Biochemist: The target is NrdI from Enterococcaceae, a flavoprotein involved in assembling class Ib ribonucleoside-diphosphate reductase.

Its sequence: MLIVYLTLTGNTRRFVKKLEMDSLEIDSMNPFVQVDQPFVLVAPTYDIEATECINDFIEHENNLEHLKGVIGGGNLNFGDLFVFTAKDLSKEYDSDLLYSFEYSGTDVDVQNIKDIIEKLD

The starting minibinder, 93 residues long: SEEELEEIVEKGGARYLKELRKNGKKLILDQYFLEKASKQVLIYYLIEKGKLDKDNFDEEEFEEAVDDIDDEMYNLFNEFAREFVFDYFKKNQ

Co-folded model of the target and the binder:
């Protein structure tokens, strides 16, 4: 399973490194990369102007066909807005919101996500 | 220690937020601002610990210093910085 992610401050990258899986970081200046394999998207939580490159990536070529789920990174202090970017992506592309974590996650978050991804295969 | 880390975060956060207001910045509490503020406080912490040069460091040096931080400590740092920033906005509404 490929892990595709966006990071603006490094927290998402720090989390994805802990998964020790094949990964692709979305280039916000050029998100138009085709992935011909199943992937899970890890999205941070920002206003659409900062994250619309994620939508561009998903909609490029046949990428949407390979999207198996969305994982959100955020901050619980925002209450109902917690991981709204990932929630919005899940709704827009009819893809499951698999997991949510804060900042760069914990070892428990890493293990839970590895377990979830294993079951997707 | 946890108490020492919390004290450093409070001092660094207060300095950073005061400096932004002094420069006429309009402060908007969103997740991007929170993460930017946390990063600046972390830079201050690393300088205080002698892990970064206050006058001359680049992004690669910052990332290397951050990679040396234990994950449990990194997460605790973010928790303290987050709470400090949110408390600041509550008091200054």
């Amino acid at each position: 399973m490929l892990i595709v992610y966006l990071t603006l401050t490094g927290n998402t990258r720090r989390f994805v490194k802990k998964l020790e899986m094949d990964s692709l970081e979305i280039d916000s200046m050029n998100p138009f990369v085709q992935v011909d394999q199943p992937f899970v998207l890890v999205a941070p939580t920002y206003d659409i102007e900062a994250t619309e490159c994620i939508n561009d990536f998903i909609e490029h070529e046949n990428n949407l066909e390979h999207l198996k789920g969305v994982i959100g990174g955020g901050n619980l202090n925002f209450g109902d807005l917690f991981v709204f970017t990932a929630k919005d992506l899940s709704k827009e592309y009819d893809s499951d919101l698999l997991y949510s974590f804060e900042y760069s996650g914990t070892d428990v978050d890493v293990q839970n996500i590895k377990d979830i991804i294993e079951k997707l295969d | 220690s946890e108490e020492e880390l919390e004290e450093i975060v409070e001092k660094g956060g207060a300095r950073y937020l005061k400096e932004l207001r002094k420069n006429g910045k309009k402060l908007i509490l969103d997740q991007y601002f929170l993460e930017k503020a946390s990063k600046q406080v972390l830079i201050y912490y690393l300088i205080e610990k002698g892990k970064l040069d206050k006058d001359n460091f680049d992004e690669e040096e910052f990332e290397e210093a951050v990679d040396d931080i234990d994950d449990e400590m990194y997460n605790l740092f973010n928790e303290f910085a987050r709470e400090f920033v949110f408390d600041y906005f509550k008091k200054n509404q």

What is the site like?

Structural biologist: Target loops present Leu8, Thr9, Tyr46, Phe78 and Tyr103, while a basic helix supplies Arg13, Arg14, Lys17 and Lys18. The binder faces them with helices 2, 3 and 4. All structures here, and all verdicts on binding, are computed rather than measured.

Biochemist: What happens with the binder edits p.Leu34Ile, p.Glu35Gln, p.Glu63Leu and p.Arg82Pro?

Structural biologist: Predicted binding is weaker, and no reliable pose emerges. Originally, binder Leu34 rests against target Asn75 and Phe78, Glu35 hydrogen-bonds to target Thr9 and Tyr46, and Arg82 pairs with target Glu102. Proline may disrupt helix 4, but no edit can be singled out.

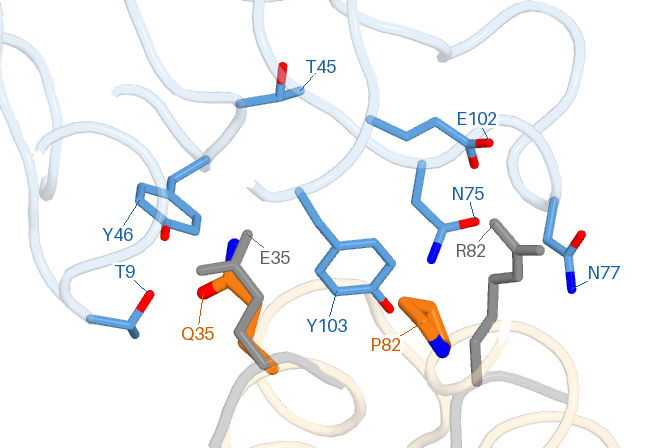
Edits p.Glu35Gln and p.Arg82Pro overlaid on the earlier pose, with old side chains gray, new ones orange, and target residues, including Tyr46 and Glu102, blue. Each close-up shows one of several predicted models, with close polar atoms joined by dashes; some don't hold up in repeat predictions, and the text doesn't count them.

Biochemist: And p.Arg82Ser, in helix 4?

Structural biologist: It ranks higher and becomes the incumbent, the design that further edits build on. Arginine lies against target Asn77 and forms a salt bridge with Glu102; serine instead hydrogen-bonds to target Asn75. A small polar group may fit this loop better.

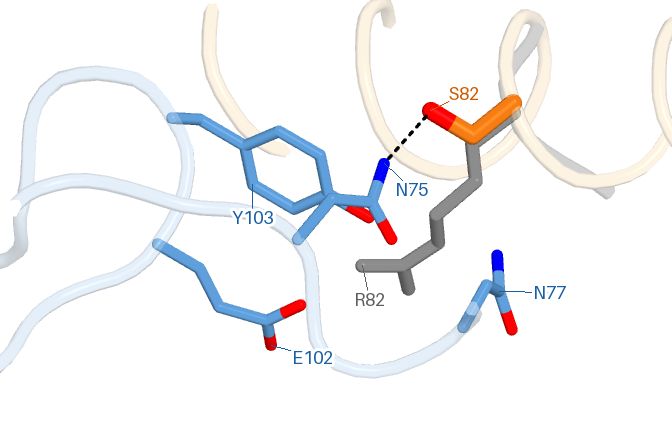
Edit p.Arg82Ser near target Asn75, Asn77 and Glu102.

Biochemist: What about p.Glu63Gln, p.Asp67Ser, p.Ile69Lys and p.Asn75Gln?

Structural biologist: Computed binding goes down sharply, leaving the placement uncertain. Binder Glu63 and Asp67, in helix 3, normally pair with target Arg13 and Lys17. Removing those acids and adding lysine near target Arg14 plausibly spoils the charge match. Lengthening binder Asn75 may also disturb its hydrogen bonds to target Ser104 and Gly105.

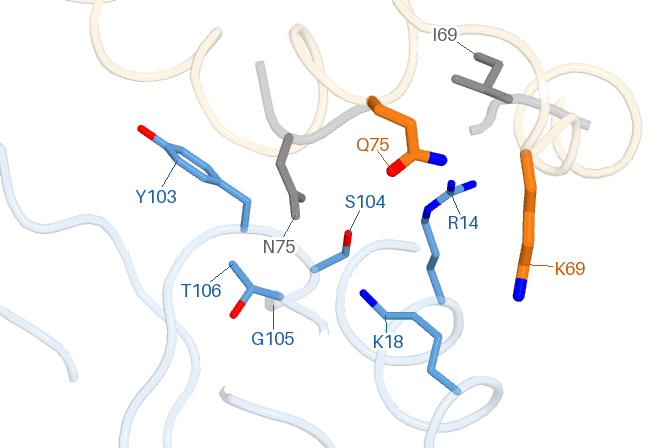
Edits p.Asn75Gln and p.Ile69Lys overlaid on the earlier pose, near target Arg14, Ser104 and Gly105.

Biochemist: How does p.Glu35Thr fare, in helix 2?

Structural biologist: It ranks far lower, with no dependable pose. Threonine is short, uncharged and branched near the backbone, so it probably cannot reproduce glutamate's hydrogen bonds to the hydroxyl-bearing target residues Thr9 and Tyr46.

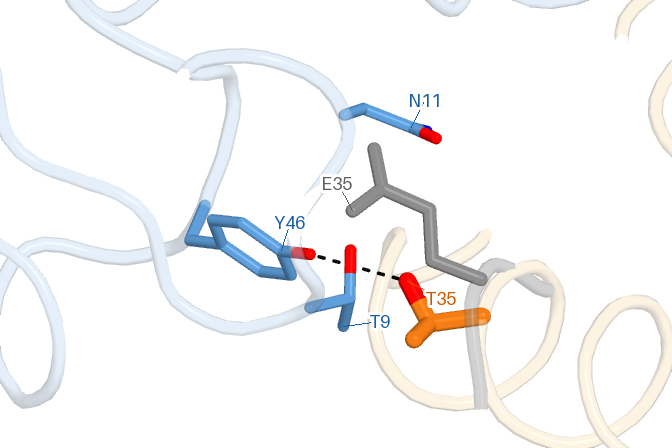
Edit p.Glu35Thr with target Thr9, Asn11 and Tyr46.

Biochemist: And p.Glu79Lys with p.Phe86Ile, both in helix 4?

Structural biologist: Predicted binding is much stronger, and both edits enter the incumbent. Lysine, like glutamate, lies against target Tyr103. Isoleucine keeps contact with target Asn77 but leaves Phe78. Packing also shifts elsewhere: binder Gln31 replaces Leu34 against target Asn75, binder Tyr74 settles against target Asn11, and binder Asn75 against target Tyr103. The binder may seat better overall, though neither edit can take sole credit.

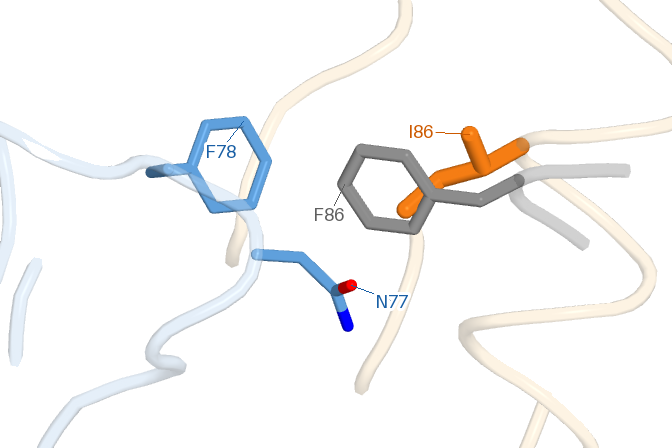
Edit p.Phe86Ile beside target Asn77 and Phe78.

Biochemist: What comes of p.Leu29Glu, p.Tyr32Leu, p.Leu34Ala and p.Val85Phe?

Structural biologist: The calculation disfavors this variant. In helix 2, Leu32 keeps target Leu8 and Tyr46 but loses Thr9, and Ala34 offers target Phe78 less surface. Binder positions 29 and 85 make no lasting contact. Ser82 and Ile86 of the binder gain contacts, while its Asn78 loses a hydrogen bond to target Asn11. Thinner packing on helix 2 may contribute.

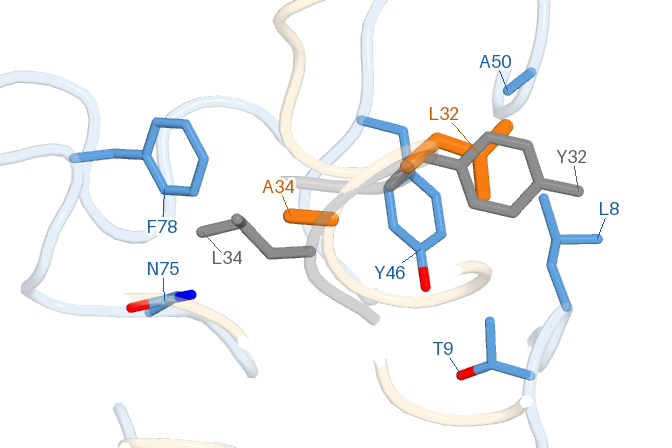
Edits p.Tyr32Leu and p.Leu34Ala near target Leu8, Thr9, Tyr46 and Phe78.

Biochemist: And p.Tyr32Leu by itself?

Structural biologist: It ranks lower than the incumbent. Leucine still meets target Leu8 and Tyr46, but lacks tyrosine's reach to Thr9, which may account for the cost.

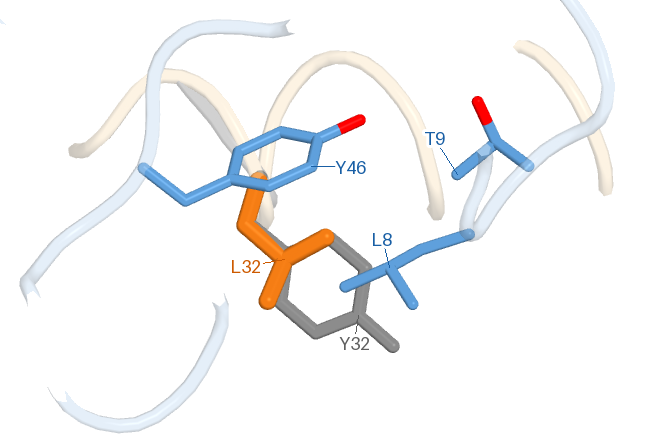
Edit p.Tyr32Leu with target Leu8, Thr9 and Tyr46.

Biochemist: What does p.Lys79Arg do?

Structural biologist: Computed binding goes down. Both side chains are positive and lean on target Tyr103, but neighboring binder Asn78 loses its hydrogen bond to target Asn11. Arginine's broader tip may nudge helix 4.

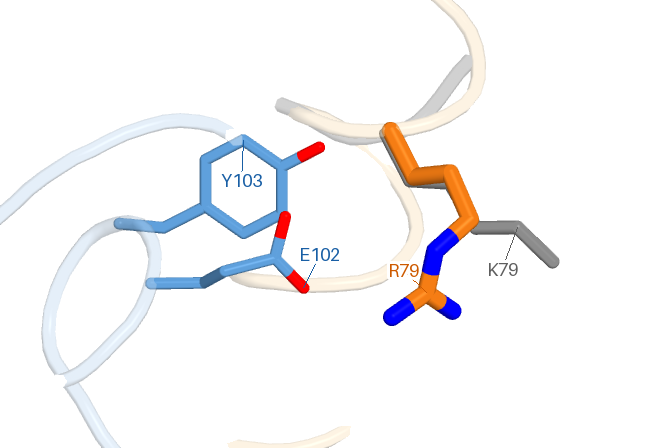
Edit p.Lys79Arg beside target Glu102 and Tyr103.

Biochemist: How about p.Gln31Val, p.Tyr32Val, p.Lys39Tyr and p.Asp71Lys?

Structural biologist: Predicted binding is far weaker, and the binder cannot be placed reliably. Its Asp71, in helix 4, forms salt bridges with target Arg14 and Lys18 in the incumbent, so lysine would probably be repelled. The valines could also weaken helix 2 and its packing around target Tyr46 and Phe78. These effects cannot be separated.

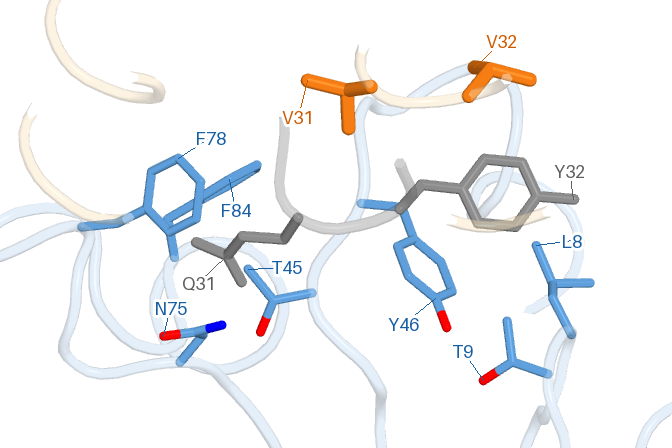
Edits p.Gln31Val and p.Tyr32Val overlaid on the earlier pose, near target Leu8, Thr45, Tyr46 and Phe78.

Biochemist: And p.Gln31Leu, p.Val66Gln, p.Asp70Tyr and p.Asn78Tyr?

Structural biologist: That variant is strongly disfavored by the calculation and has no trustworthy pose. In the incumbent, Gln31 nestles among target Thr45, Asn75 and Phe78, while binder Asn78 links target Asn11 and Tyr103. Leucine lacks glutamine's polar tip, and tyrosine may be too large at 78. The other edits, near target Arg14, could also contribute.

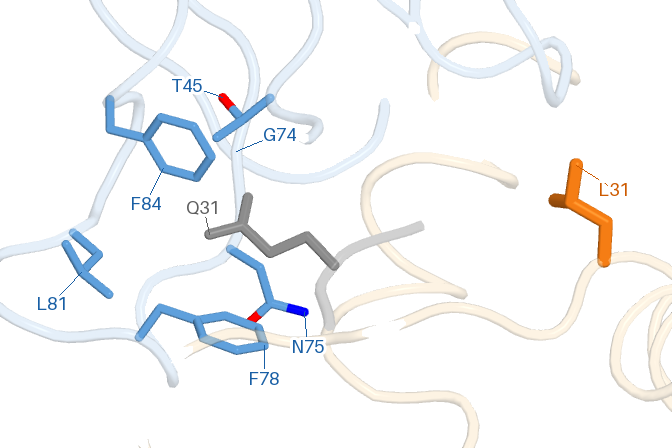
Edit p.Gln31Leu overlaid on the earlier pose, near target Thr45, Asn75 and Phe78.

Biochemist: What about p.Arg21Lys, p.Tyr32Leu, p.Glu35Asp and p.Asp70Pro?

Structural biologist: Computed binding goes up, and all four carry forward. Binder Asp35 retains the charge, packing and hydrogen bond to target Tyr46, though not the bond to Thr9. Binder Gln31 gains contact with target Tyr46. Pro70 only grazes target Arg14 and might stiffen its own loop, while Lys21, in helix 1, has no stable target partner. Since p.Tyr32Leu alone ranks lower, the other edits apparently offset its cost or change its context.

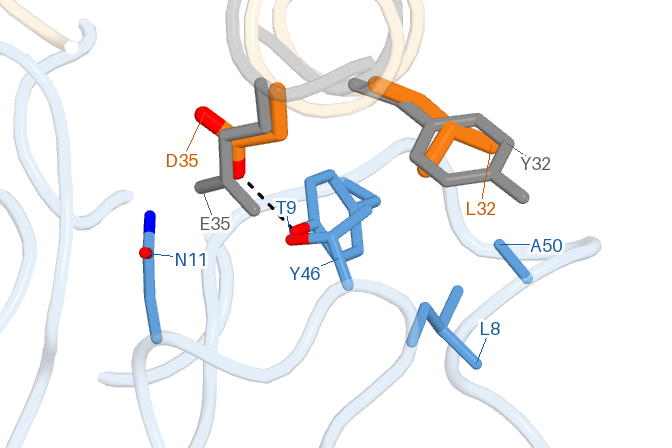
Edits p.Glu35Asp and p.Tyr32Leu near target Leu8, Thr9 and Tyr46.

Biochemist: How do p.Asp30Phe and p.Asp67His fare together?

Structural biologist: They rank far lower, with the pose unresolved. Replacing Asp30, in a binder loop, removes a like charge near target Asp47, but histidine gives up the acid that pairs with target Lys17. That loss, or phenylalanine's bulk, may outweigh any relief.

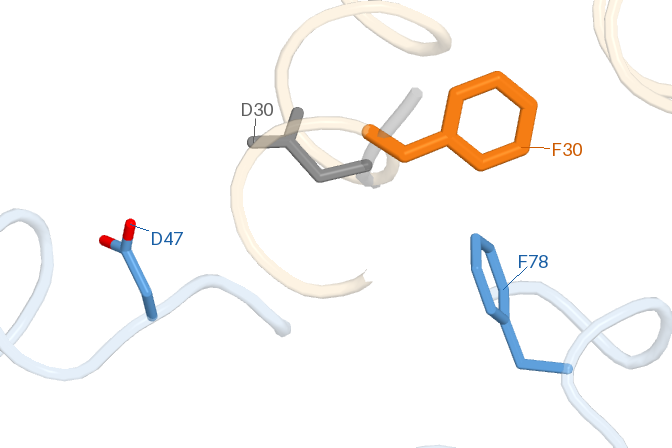
Edit p.Asp30Phe with target Asp47 and Phe78.

Biochemist: And p.Glu10Lys, in helix 1?

Structural biologist: Predicted binding is essentially unchanged, so the incumbent stays. Neither side chain engages the target consistently, which probably explains why the charge reversal matters little.

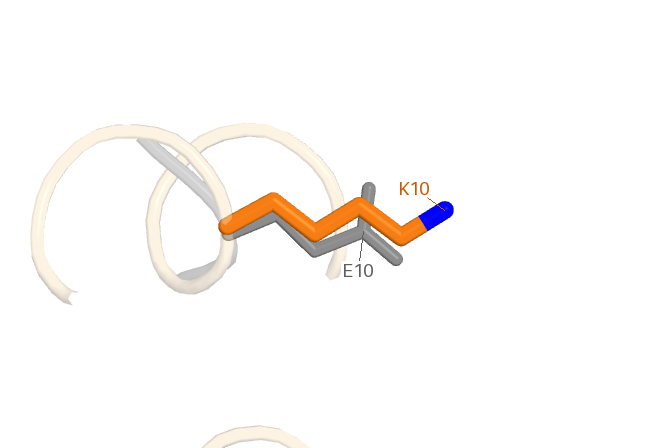
Edit p.Glu10Lys, with no target residue close enough to draw.

Biochemist: What happens with p.Gln31Ser, p.Leu32Val, p.Asp35Asn and p.Asn78Tyr?

Structural biologist: Computed binding drops steeply, and no convincing pose remains. Binder positions 31, 32 and 35 all meet target Tyr46 in the incumbent, so shrinking or neutralizing them may loosen that cluster. Tyrosine at 78 again replaces a hydrogen-bond partner of target Asn11, although that edit is not isolated.

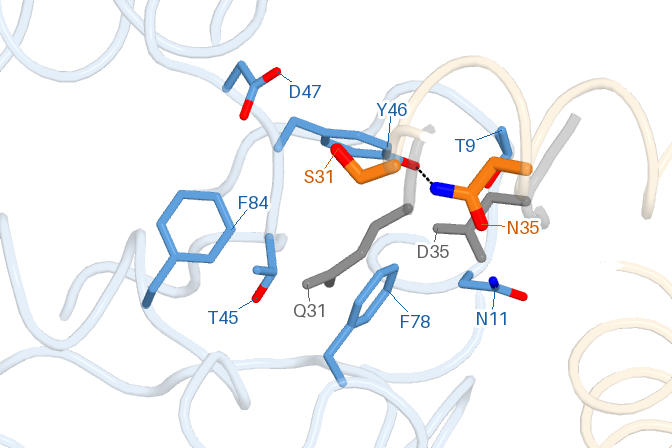
Edits p.Gln31Ser and p.Asp35Asn near target Thr9, Thr45, Tyr46 and Phe78.

Biochemist: And p.Leu34Ser, in helix 2?

Structural biologist: Predicted binding is much weaker. Serine still touches target Phe78, but presumably covers its ring poorly compared with hydrophobic leucine. A new hydrogen bond from binder Ser82 to target Asn77 does not compensate.

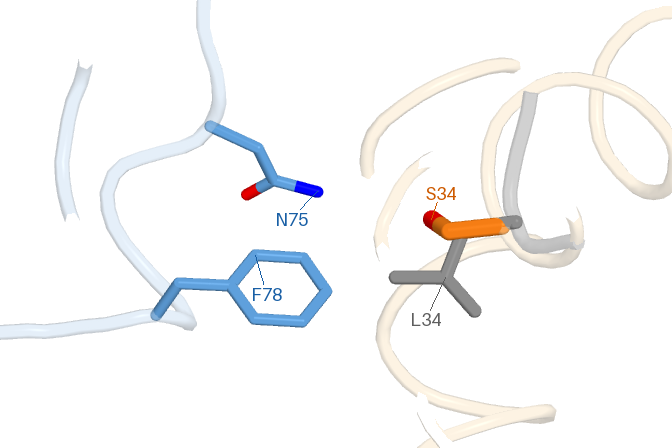
Edit p.Leu34Ser beside target Asn75 and Phe78.

Biochemist: What if p.Leu34Ser comes with p.Glu61Asp?

Structural biologist: The pair ranks lower than the incumbent. Serine again meets target Phe78, and binder Gln31 loses target Tyr46. Position 61, in helix 3, has no persistent target contact, so the contacts do not explain the milder decline.

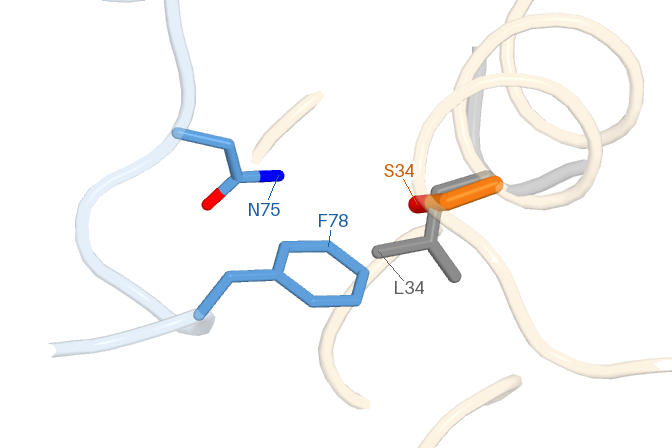
Edit p.Leu34Ser in the paired variant, with target Asn75 and Phe78.

Biochemist: How about p.Lys39Val, in helix 2?

Structural biologist: It is disfavored by the calculation. Both residues touch target Thr9, yet binder Glu59 loses its salt bridge to target Arg13, binder Glu63 its packing there, and binder Asn75 its packing against target Tyr103. That suggests a shift of the whole binder.

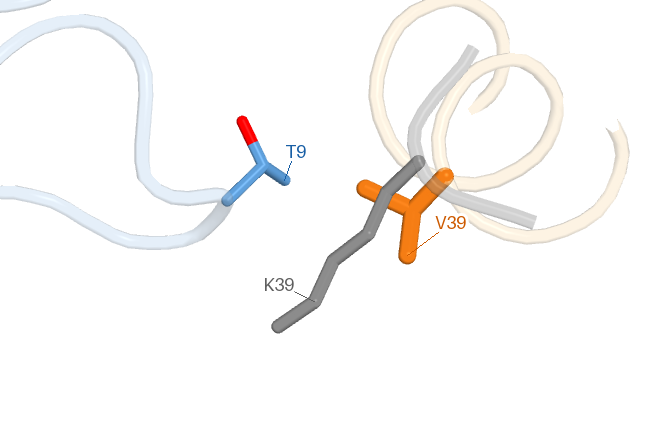
Edit p.Lys39Val beside target Thr9.

Biochemist: Which design ranks highest overall?

Structural biologist: The incumbent carrying p.Arg21Lys, p.Tyr32Leu, p.Glu35Asp, p.Asp70Pro, p.Glu79Lys, p.Arg82Ser and p.Phe86Ile. Its predicted binding is far stronger than the starting design's, and its interface is modelled with confidence.

Its sequence: SEEELEEIVEKGGARYLKELKKNGKKLILDQLFLDKASKQVLIYYLIEKGKLDKDNFDEEEFEEAVDDIPDEMYNLFNKFASEFVIDYFKKNQ

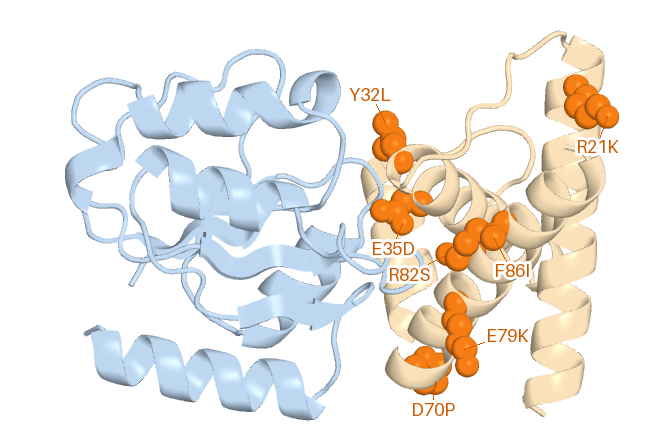
The final complex, with the target pale blue, the binder pale orange, and side chains that differ from the start as orange spheres.

Biochemist: So what does this target want from a binder?

Structural biologist: On helix 2, the predictions favor hydrophobic Leu34 against target Phe78, an acid at 35 for target Tyr46, and lysine over valine at 39. Gln31 and a large side chain at 32 complete that binder patch, with tyrosine preferred to leucine when compared directly.

Facing the target's basic helix, the favored design keeps acidic Glu59, Glu63, Asp67 and Asp71, though the evidence is contacts and combined edits. On helix 4, Tyr74, Asn75 and Asn78 supply hydrogen bonds around target Asn11 and Ser104. The calculation also prefers small, polar Ser82, and Lys79 together with Ile86.

It argues against small residues at binder position 34, an uncharged 35 and arginine at 79, and, less certainly, against bulk at 78, proline within helix 4 and positive charge facing target Arg14 and Lys18.